The target is a STAS domain-containing protein from Geodermatophilaceae.

Target sequence: MTTSISTAHGAPLGGIDLVDGEDGPVLRLRGEIDTAAVAAWDAAGTSLDRAPVAVDVSGTTFLDCRGLRLLVRATEATRRTGRLPELRRPSRSVRRLVDLTGAAPLFATVA

Starting minibinder sequence: SEEVLREIEERLDSEDLDVDDLLEIFVELIEEVSNSSVIEELRSKARFLFISGRRDEFPAYREFLRRVIRRLRQ

The two are predicted to dock like this:
């Protein structure tokens, strides 16, 4: 049985999932986080019983304002407790987007 | 480039424009502008829109962005 290639051109090339981390839930982004990826996450209705303490973007190849605003929404509860959620391993392009949009103060950026 | 500006202008005039679409236009225009004061004005407005998410300022944003596009074409 042949394994499906989920990252091929023309197919869904990215995704968002919630994984368990040592210090709490981590929102993990992989591949191209476009409108379809954001819509799929929203449609899945993933329960955030505990808000993510971090967002790991190390596997991200594309992120735009829509995806970044999703990250802000998903981490709002953590900020409301007085904690700054981590933004882990942003690429140069993600760092630039965060700077351009003024979102940098909403995260603790970790290389 | 004129092709990029034309595509941005078409998107700017879309009836279904949402906050994220408008933010992307701001970010894309920042890539096209070389004047530092125009860049900072674009960033300031984009940051406010990003944080607020308010749609009641859309006509003002559209007019401002159209002015930026016109200036780039001169």
């Amino acid at each position: 049985m042949t394994t499906s290639i989920s990252t091929a051109h023309g197919a869904p090339l990215g995704g968002i999932d919630l994984v368990d981390g040592e210090d709490g839930p981590v929102l993990r982004l992989r591949g191209e986080i476009d409108t379809a990826a954001v819509a799929a996450w929203d449609a899945a209705g993933t329960s955030l019983d505990r808000a993510p303490v971090a967002v790991d973007v190390s596997g991200t190849t594309f992120l735009d304002c829509r995806g970044l605003r999703l990250l802000v929404r998903a981490t709002e509860a953590t900020r409301r407790t007085g904690r700054l959620p981590e933004l882990r391993r942003p690429s140069r392009s993600v760092r630039r987007l965060v700077d351009l949009t003024g979102a940098a103060p909403l995260f603790a950026t970790v290389a | 480039s004129e092709e990029v500006l034309r595509e941005i202008e078409e998107r700017l005039d879309s009836e279904d424009l949402d906050v994220d679409d408008l933010l992307e236009i701001f970010v894309e225009l920042i890539e096209e502008v070389s004047n530092s004061s125009v860049i900072e004005e674009l960033r300031s407005k984009a940051r406010f829109l990003f944080i607020s998410g308010r749609r009641d300022e859309f006509p003002a944003y559209r007019e401002f962005l159209r002015r930026v596009i016109r200036r780039l074409r001169q």

None of these binders was made or tested; all structures and binding effects are predictions.

The first candidate carried E24D/F50L, and once these changes were introduced, the predicted interaction with the target strengthened. On the binder's second helix, E24 had rested against the target's C65 and D64, putting two negative charges close together. The shorter aspartate drew back from D64 and only grazed C65, which may have eased the repulsion. On the third helix, F50 had covered the target's L68, R69, V72, T101 and A103. Leucine kept L68 and A103, while the binder's A46 settled against T101. Either change could have been responsible, and both went into the template, our best design so far.

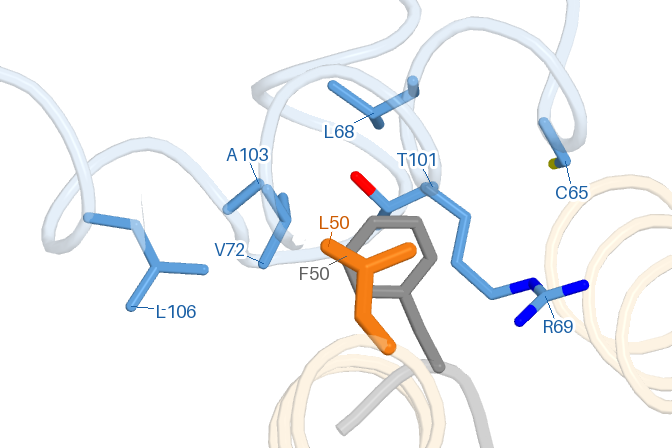
F50L near the target's L68, V72 and A103, with the old side chain in gray, the new one in orange and target residues in blue. Each close-up shows one of several predicted models, with close polar atoms joined by dashes; the discussion ignores those that don't recur across predictions.

Next came V27A/R47V/R70A, whose predicted affinity was far lower than the template's. The binder's V27 had leaned on the target's L100, and alanine gave that up. R47, on the third helix, had hydrogen-bonded to the target backbone at T101 and G102; valine still touched G102 and L106 but made neither bond. Binder position 70, on the fourth helix, had no lasting contact either way. New backbone bonds to the target's R69 and R73 apparently could not offset these losses and the broken salt bridges from the binder's D20 and R43.

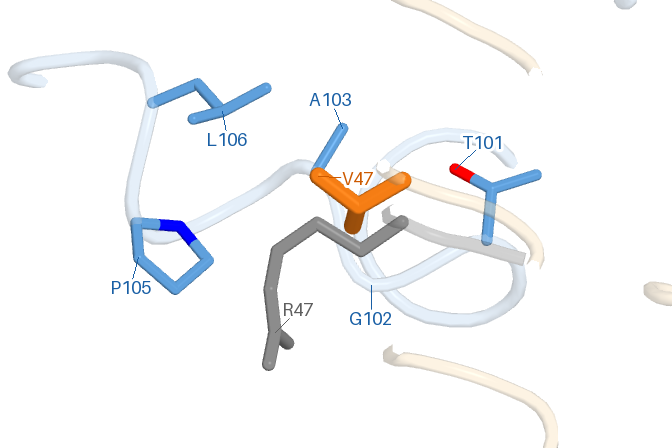
R47V beside the target's T101, G102 and L106.

The E31Q candidate was predicted to engage the target more strongly than the template did. On the binder's second helix, E31 had formed a salt bridge with the target's R96, whereas glutamine lay against L100. Why would giving up a salt bridge help? An exposed ion pair often contributes little, and a neutral side chain of similar length may sit more comfortably beside a leucine. E31Q was carried forward.

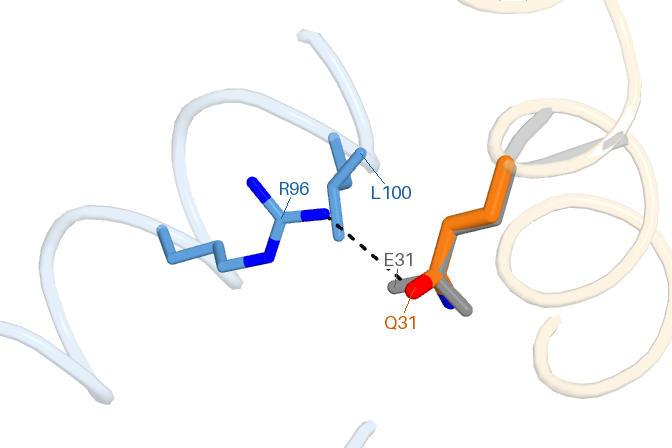
E31Q with the target's R96 and L100.

E2R, by prediction, made the binder neither appreciably tighter nor looser. This position lay on the binder's first helix, where neither glutamate nor arginine made sustained contact with the target, so the charge reversal presumably had little to act on. The template kept E2.

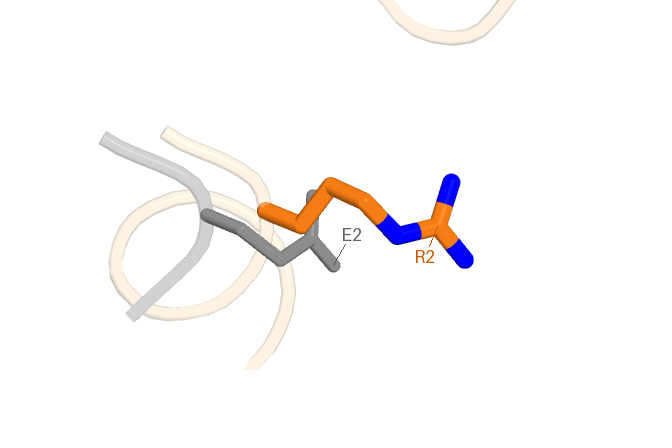
E2R, with no target residue near enough to be drawn.

For E2R/A46K, the computed call was that binding went sharply down. The binder could no longer be placed reliably on the target, so we had no new contacts to read. Since E2R alone had made little difference, suspicion fell on A46K. The binder's alanine had sat against the target's T101, and a lysine there would probably have had to bury its charge in the interface.

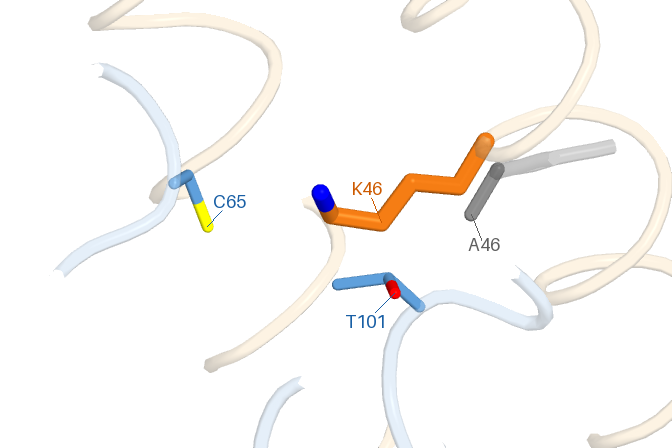
A46K near the target's C65 and T101.

Relative to the template, L50F made a much poorer binder in the prediction. The binder's L50 had by now nestled among the target's L68, R69, V72 and A103, and restoring phenylalanine left no trustworthy bound arrangement. This largely nonpolar patch seemed to prefer leucine to a broad, rigid ring, suggesting that F50L had contributed to the first gain. Still, the starting design had accommodated phenylalanine, so the severity probably depended on the surrounding changes.

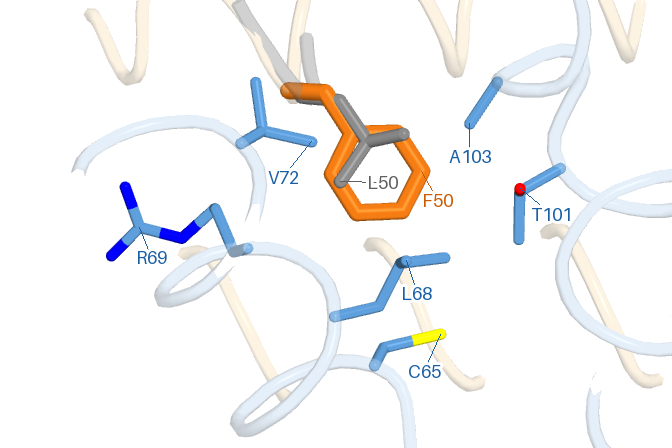
L50F among the target's L68, R69, V72 and A103.

With Q31G introduced, the modelled interaction weakened. Glycine had no side chain to lay against the target's L100, and the binder's R43 also slipped away from the target's G102. Glycine tends to destabilize helices as well, so either lost contact or a looser second helix could have explained the result.

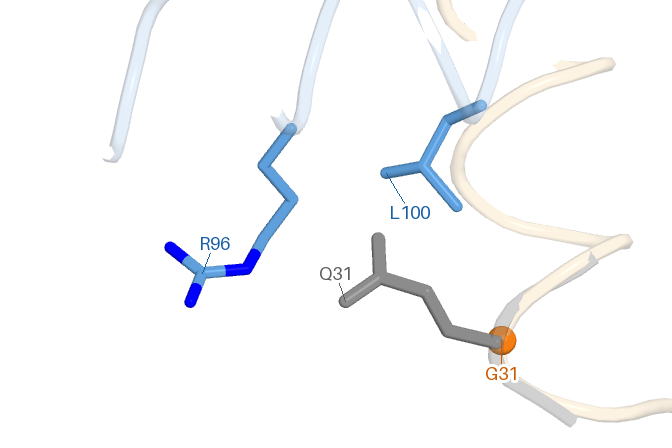
Q31G with the target's R96 and L100.

The R43I/I51A candidate's affinity appeared, in the prediction, to be far below the template's, and its position on the target became uncertain. Both changes were on the binder's third helix. R43 had touched the target's G102 and held D99 through a salt bridge and a backbone hydrogen bond, while I51 had rested on L106. An isoleucine side chain could offer no such polar bonds, and alanine had less nonpolar surface for L106, but we could not separate the two effects.

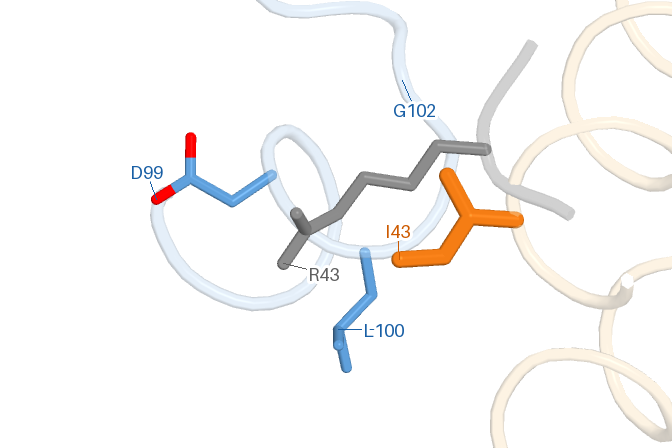
R43I near the target's D99, L100 and G102.

R47N/I51W was computed to engage the target much less strongly than the template did. Asparagine at binder position 47 still hydrogen-bonded to the target backbone at T101 and G102, but lost the arginine's contacts with P105 and L106. Tryptophan at 51 kept L106 and added V72. Meanwhile, the binder's A46 came off the target's T101, and L50 shifted from R69 toward T101. Perhaps the shorter side chain and the bulky ring together reseated the third helix less favorably.

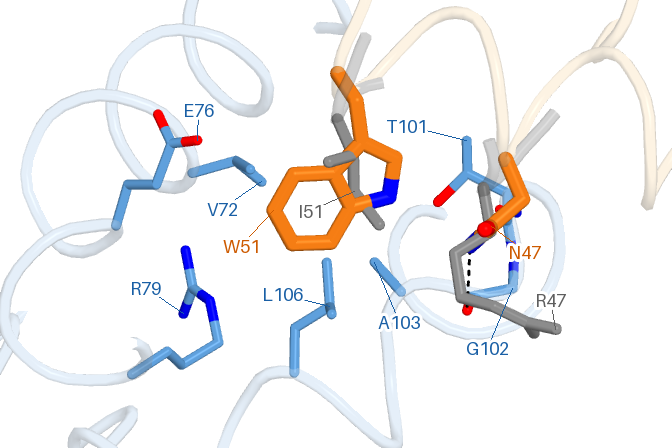
R47N/I51W with the target's V72, T101, G102 and L106.

R43T/R47H/L50W was expected to make the binder far looser than the template, and no dependable complex emerged. These changes ran along one face of the binder's third helix. Threonine removed the charge that had paired with the target's D99, histidine shortened the reach toward P105 and L106, and tryptophan brought a large ring to the patch around L68 and V72. That last change echoed L50F, although any of the three could have done the damage.

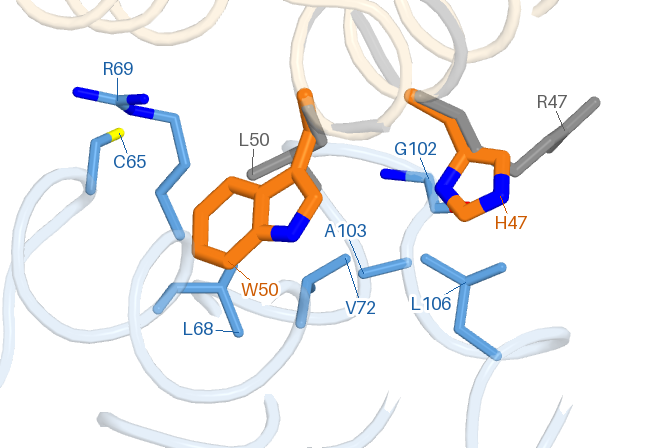
L50W and R47H, with the variant laid onto the earlier design's pose, near the target's L68, V72, G102 and L106.

For Q31A, the prediction was that binding went down. Like glycine, alanine at binder position 31 lost touch with the target's L100. But alanine is very comfortable in a helix, so backbone flexibility now looked a less likely explanation. The simpler inference was that this position needed a side chain long enough to reach the target.

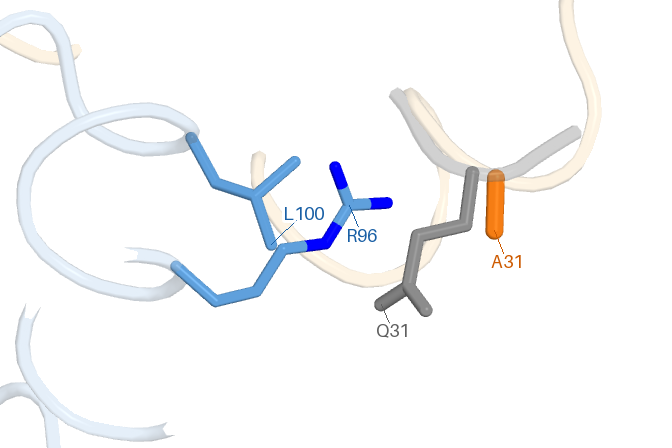
Q31A with the target's R96 and L100.

Compared with the template, Q31R/A46Y gave a much poorer predicted binder. Arginine at binder position 31 only brushed the target's L100 and put a positive charge in the vicinity of R96. Tyrosine at 46 stayed on T101, but the binder's L50 lost A103, I51 lost L106, and D20 lost its salt bridge to R69. The ring may have wedged the helix out of place. New bonds from the binder's D24 to the target's R66, and from R43 to the L100 backbone, were evidently not enough.

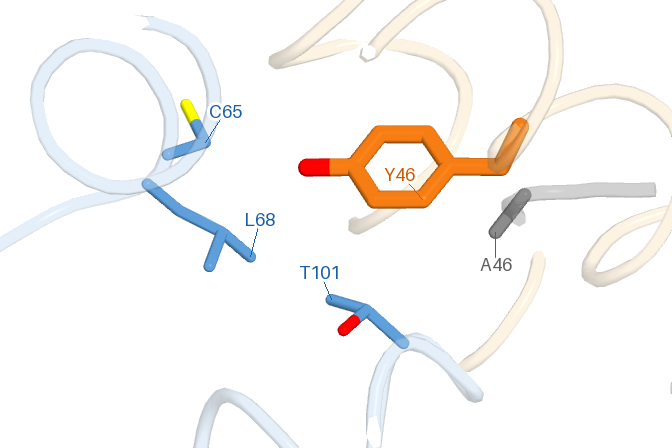
A46Y near the target's C65, L68 and T101.

Once L23M/V27N/R47E went in, the predicted interaction weakened greatly, leaving no convincing binding arrangement. On the binder's second helix, L23 had lain against the target's C65 and R69, and V27 against L100. Methionine kept the first site nonpolar, but asparagine made the second polar. At binder position 47, glutamate brought a negative charge toward the backbone carbonyls of the target's T101 and G102. Either of the latter two changes looked unfavorable, though neither was tried alone.

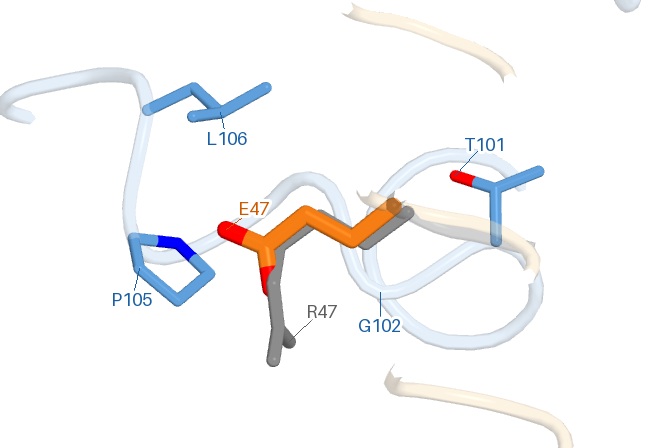
R47E beside the target's T101, G102, P105 and L106.

D24M/V27F/R43K seemed, by computation, to have far lower affinity than the template. Locally, little looked amiss. The binder's M24 skimmed the target's C65 as aspartate had, F27 kept L100 and added L97, and K43 preserved arginine's contacts with D99 and G102. Elsewhere, the binder's D20 lost its salt bridge to the target's R69, and A46 left T101. Extra bulk on the second helix may have shifted the binder, but the contacts did not fully explain so large a drop.

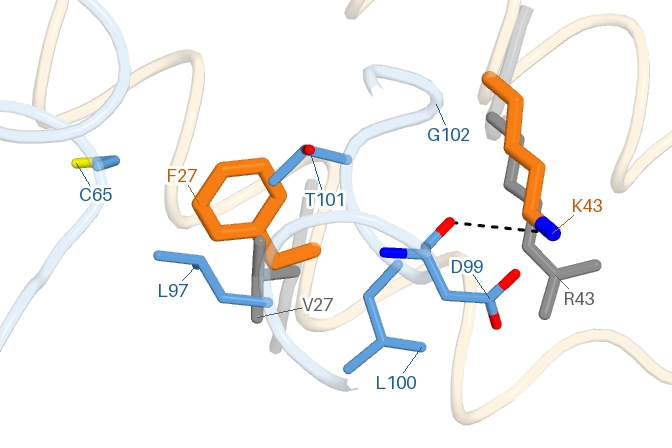
R43K and V27F near the target's L97, D99, L100 and G102.

R43Q/A46M/L49I was predicted to engage the target more strongly than the template did. Glutamine at binder position 43 gave up the salt bridge with the target's D99, but hydrogen-bonded to the backbone of both D99 and L100 and lay against T101 and G102. Methionine at 46 stayed on T101, where an uncharged, flexible chain could plausibly adapt better than lysine or tyrosine. Isoleucine at 49 just reached R69, which leucine had not. The binder's I51 also gained a backbone hydrogen bond involving the target's R73, while L50 lost A103 and R47 lay less closely on G102. No change could be credited alone, and all three entered the template.

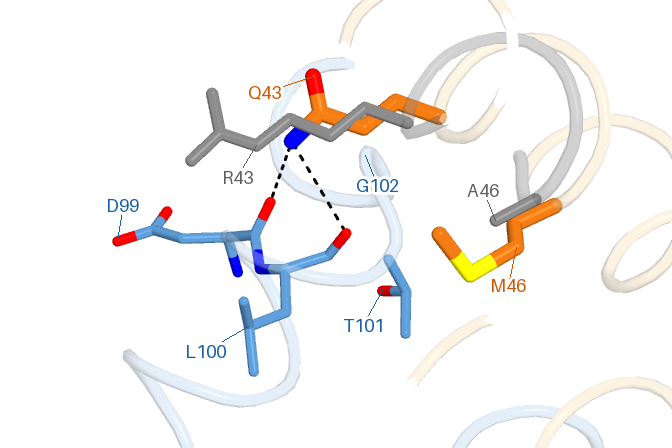
R43Q and A46M along the target's D99, L100, T101 and G102.

D18L/I30V left the binder, as modelled, about as tight as the template. Position 18, in the loop before the binder's second helix, had paired with the target's R66 in the starting design, but by now neither aspartate nor leucine held a contact there. Position 30 only grazed the target's L100 with either side chain. A new backbone bond between the binder's S52 and the target's R73 brought no evident benefit, and the template stayed as it was.

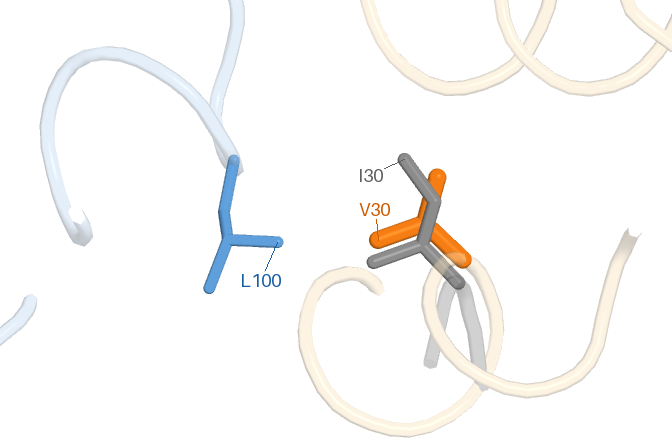
I30V beside the target's L100.

The computed call for D18L/V27A/R47V was that binding went down. The binder's L18 again stayed clear of the target, and A27 lost valine's light touch on T101. V47 lay against the target's G102 and L106 without arginine's hydrogen bond to G102. Despite new contacts with the target's R69, the binder's D20 lost its salt bridge to that residue, and I51 left L106. Since D18L had seemed harmless, V27A/R47V was the likelier cause, consistent with the earlier candidate carrying that pair.

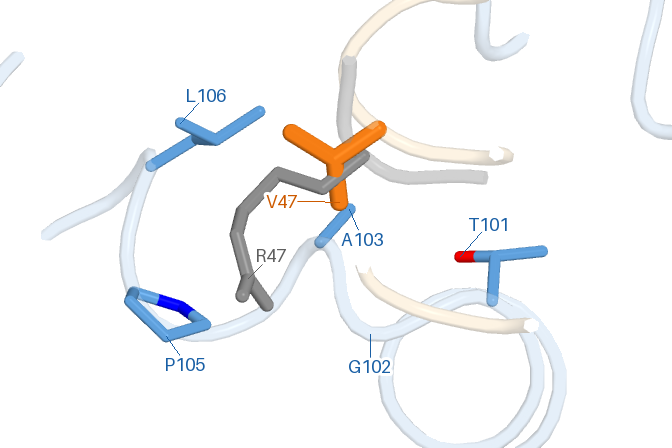
R47V with the target's G102, P105 and L106.

Relative to the template, I30V alone gave a roughly equivalent predicted binder. Both side chains, on the binder's second helix, made only glancing contact with the target's L100, so removing a methyl group presumably cost little. The template kept isoleucine.

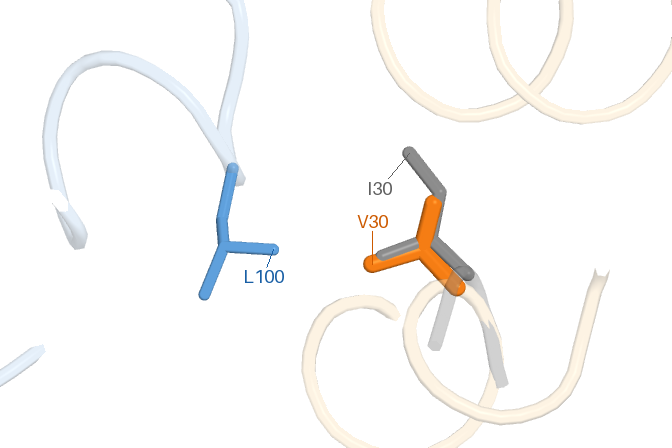
I30V and the target's L100.

The best design overall therefore carried E24D/E31Q/R43Q/A46M/L49I/F50L. It was predicted to bind far better than the starting design, with a confidently modelled interface.

Final sequence: SEEVLREIEERLDSEDLDVDDLLDIFVELIQEVSNSSVIEELQSKMRFILISGRRDEFPAYREFLRRVIRRLRQ

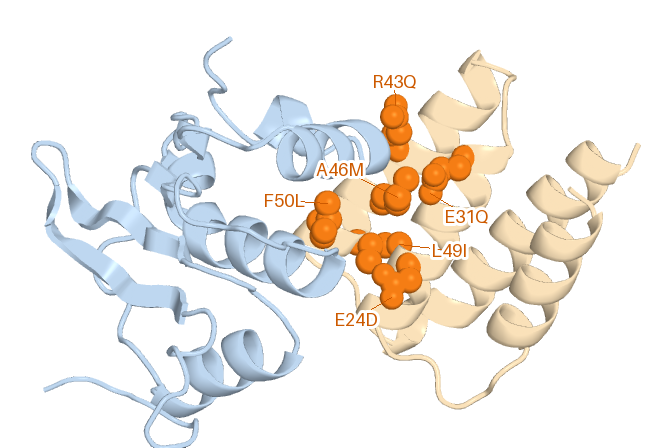
The whole final complex, with the target in pale blue, the binder in pale orange and the side chains that differ from the start as orange spheres.

So what did this target want? The predictions favored an interface carried by the binder's second and third helices. On the third, they favored leucine at 50 against the target's L68, R69 and V72, and isoleucine at 51 against L106. Along the target's D99 to G102 stretch, they favored side chains able to hydrogen-bond to backbone, glutamine at 43 and arginine at 47, with alanine or methionine at 46 against T101. The evidence for 43, 46, 47 and 51 came from combined changes, so those preferences were less certain.

On the second helix, the favored design had D20 paired with the target's R66 and R69, nonpolar V19 and L23 against R69 and C65 respectively, a short aspartate at 24 and valine at 27. At 31, the predictions favored glutamine, neutral and long enough to lie on the target's L100 and, in the final complex, to hydrogen-bond to R96. Binder positions 2, 18 and 30 tolerated the changes tried. The predictions argued most directly against phenylalanine at 50 and very small residues at 31, and more tentatively against a charge at 46, replacing R47, or bulky rings at 27, 46 and 51.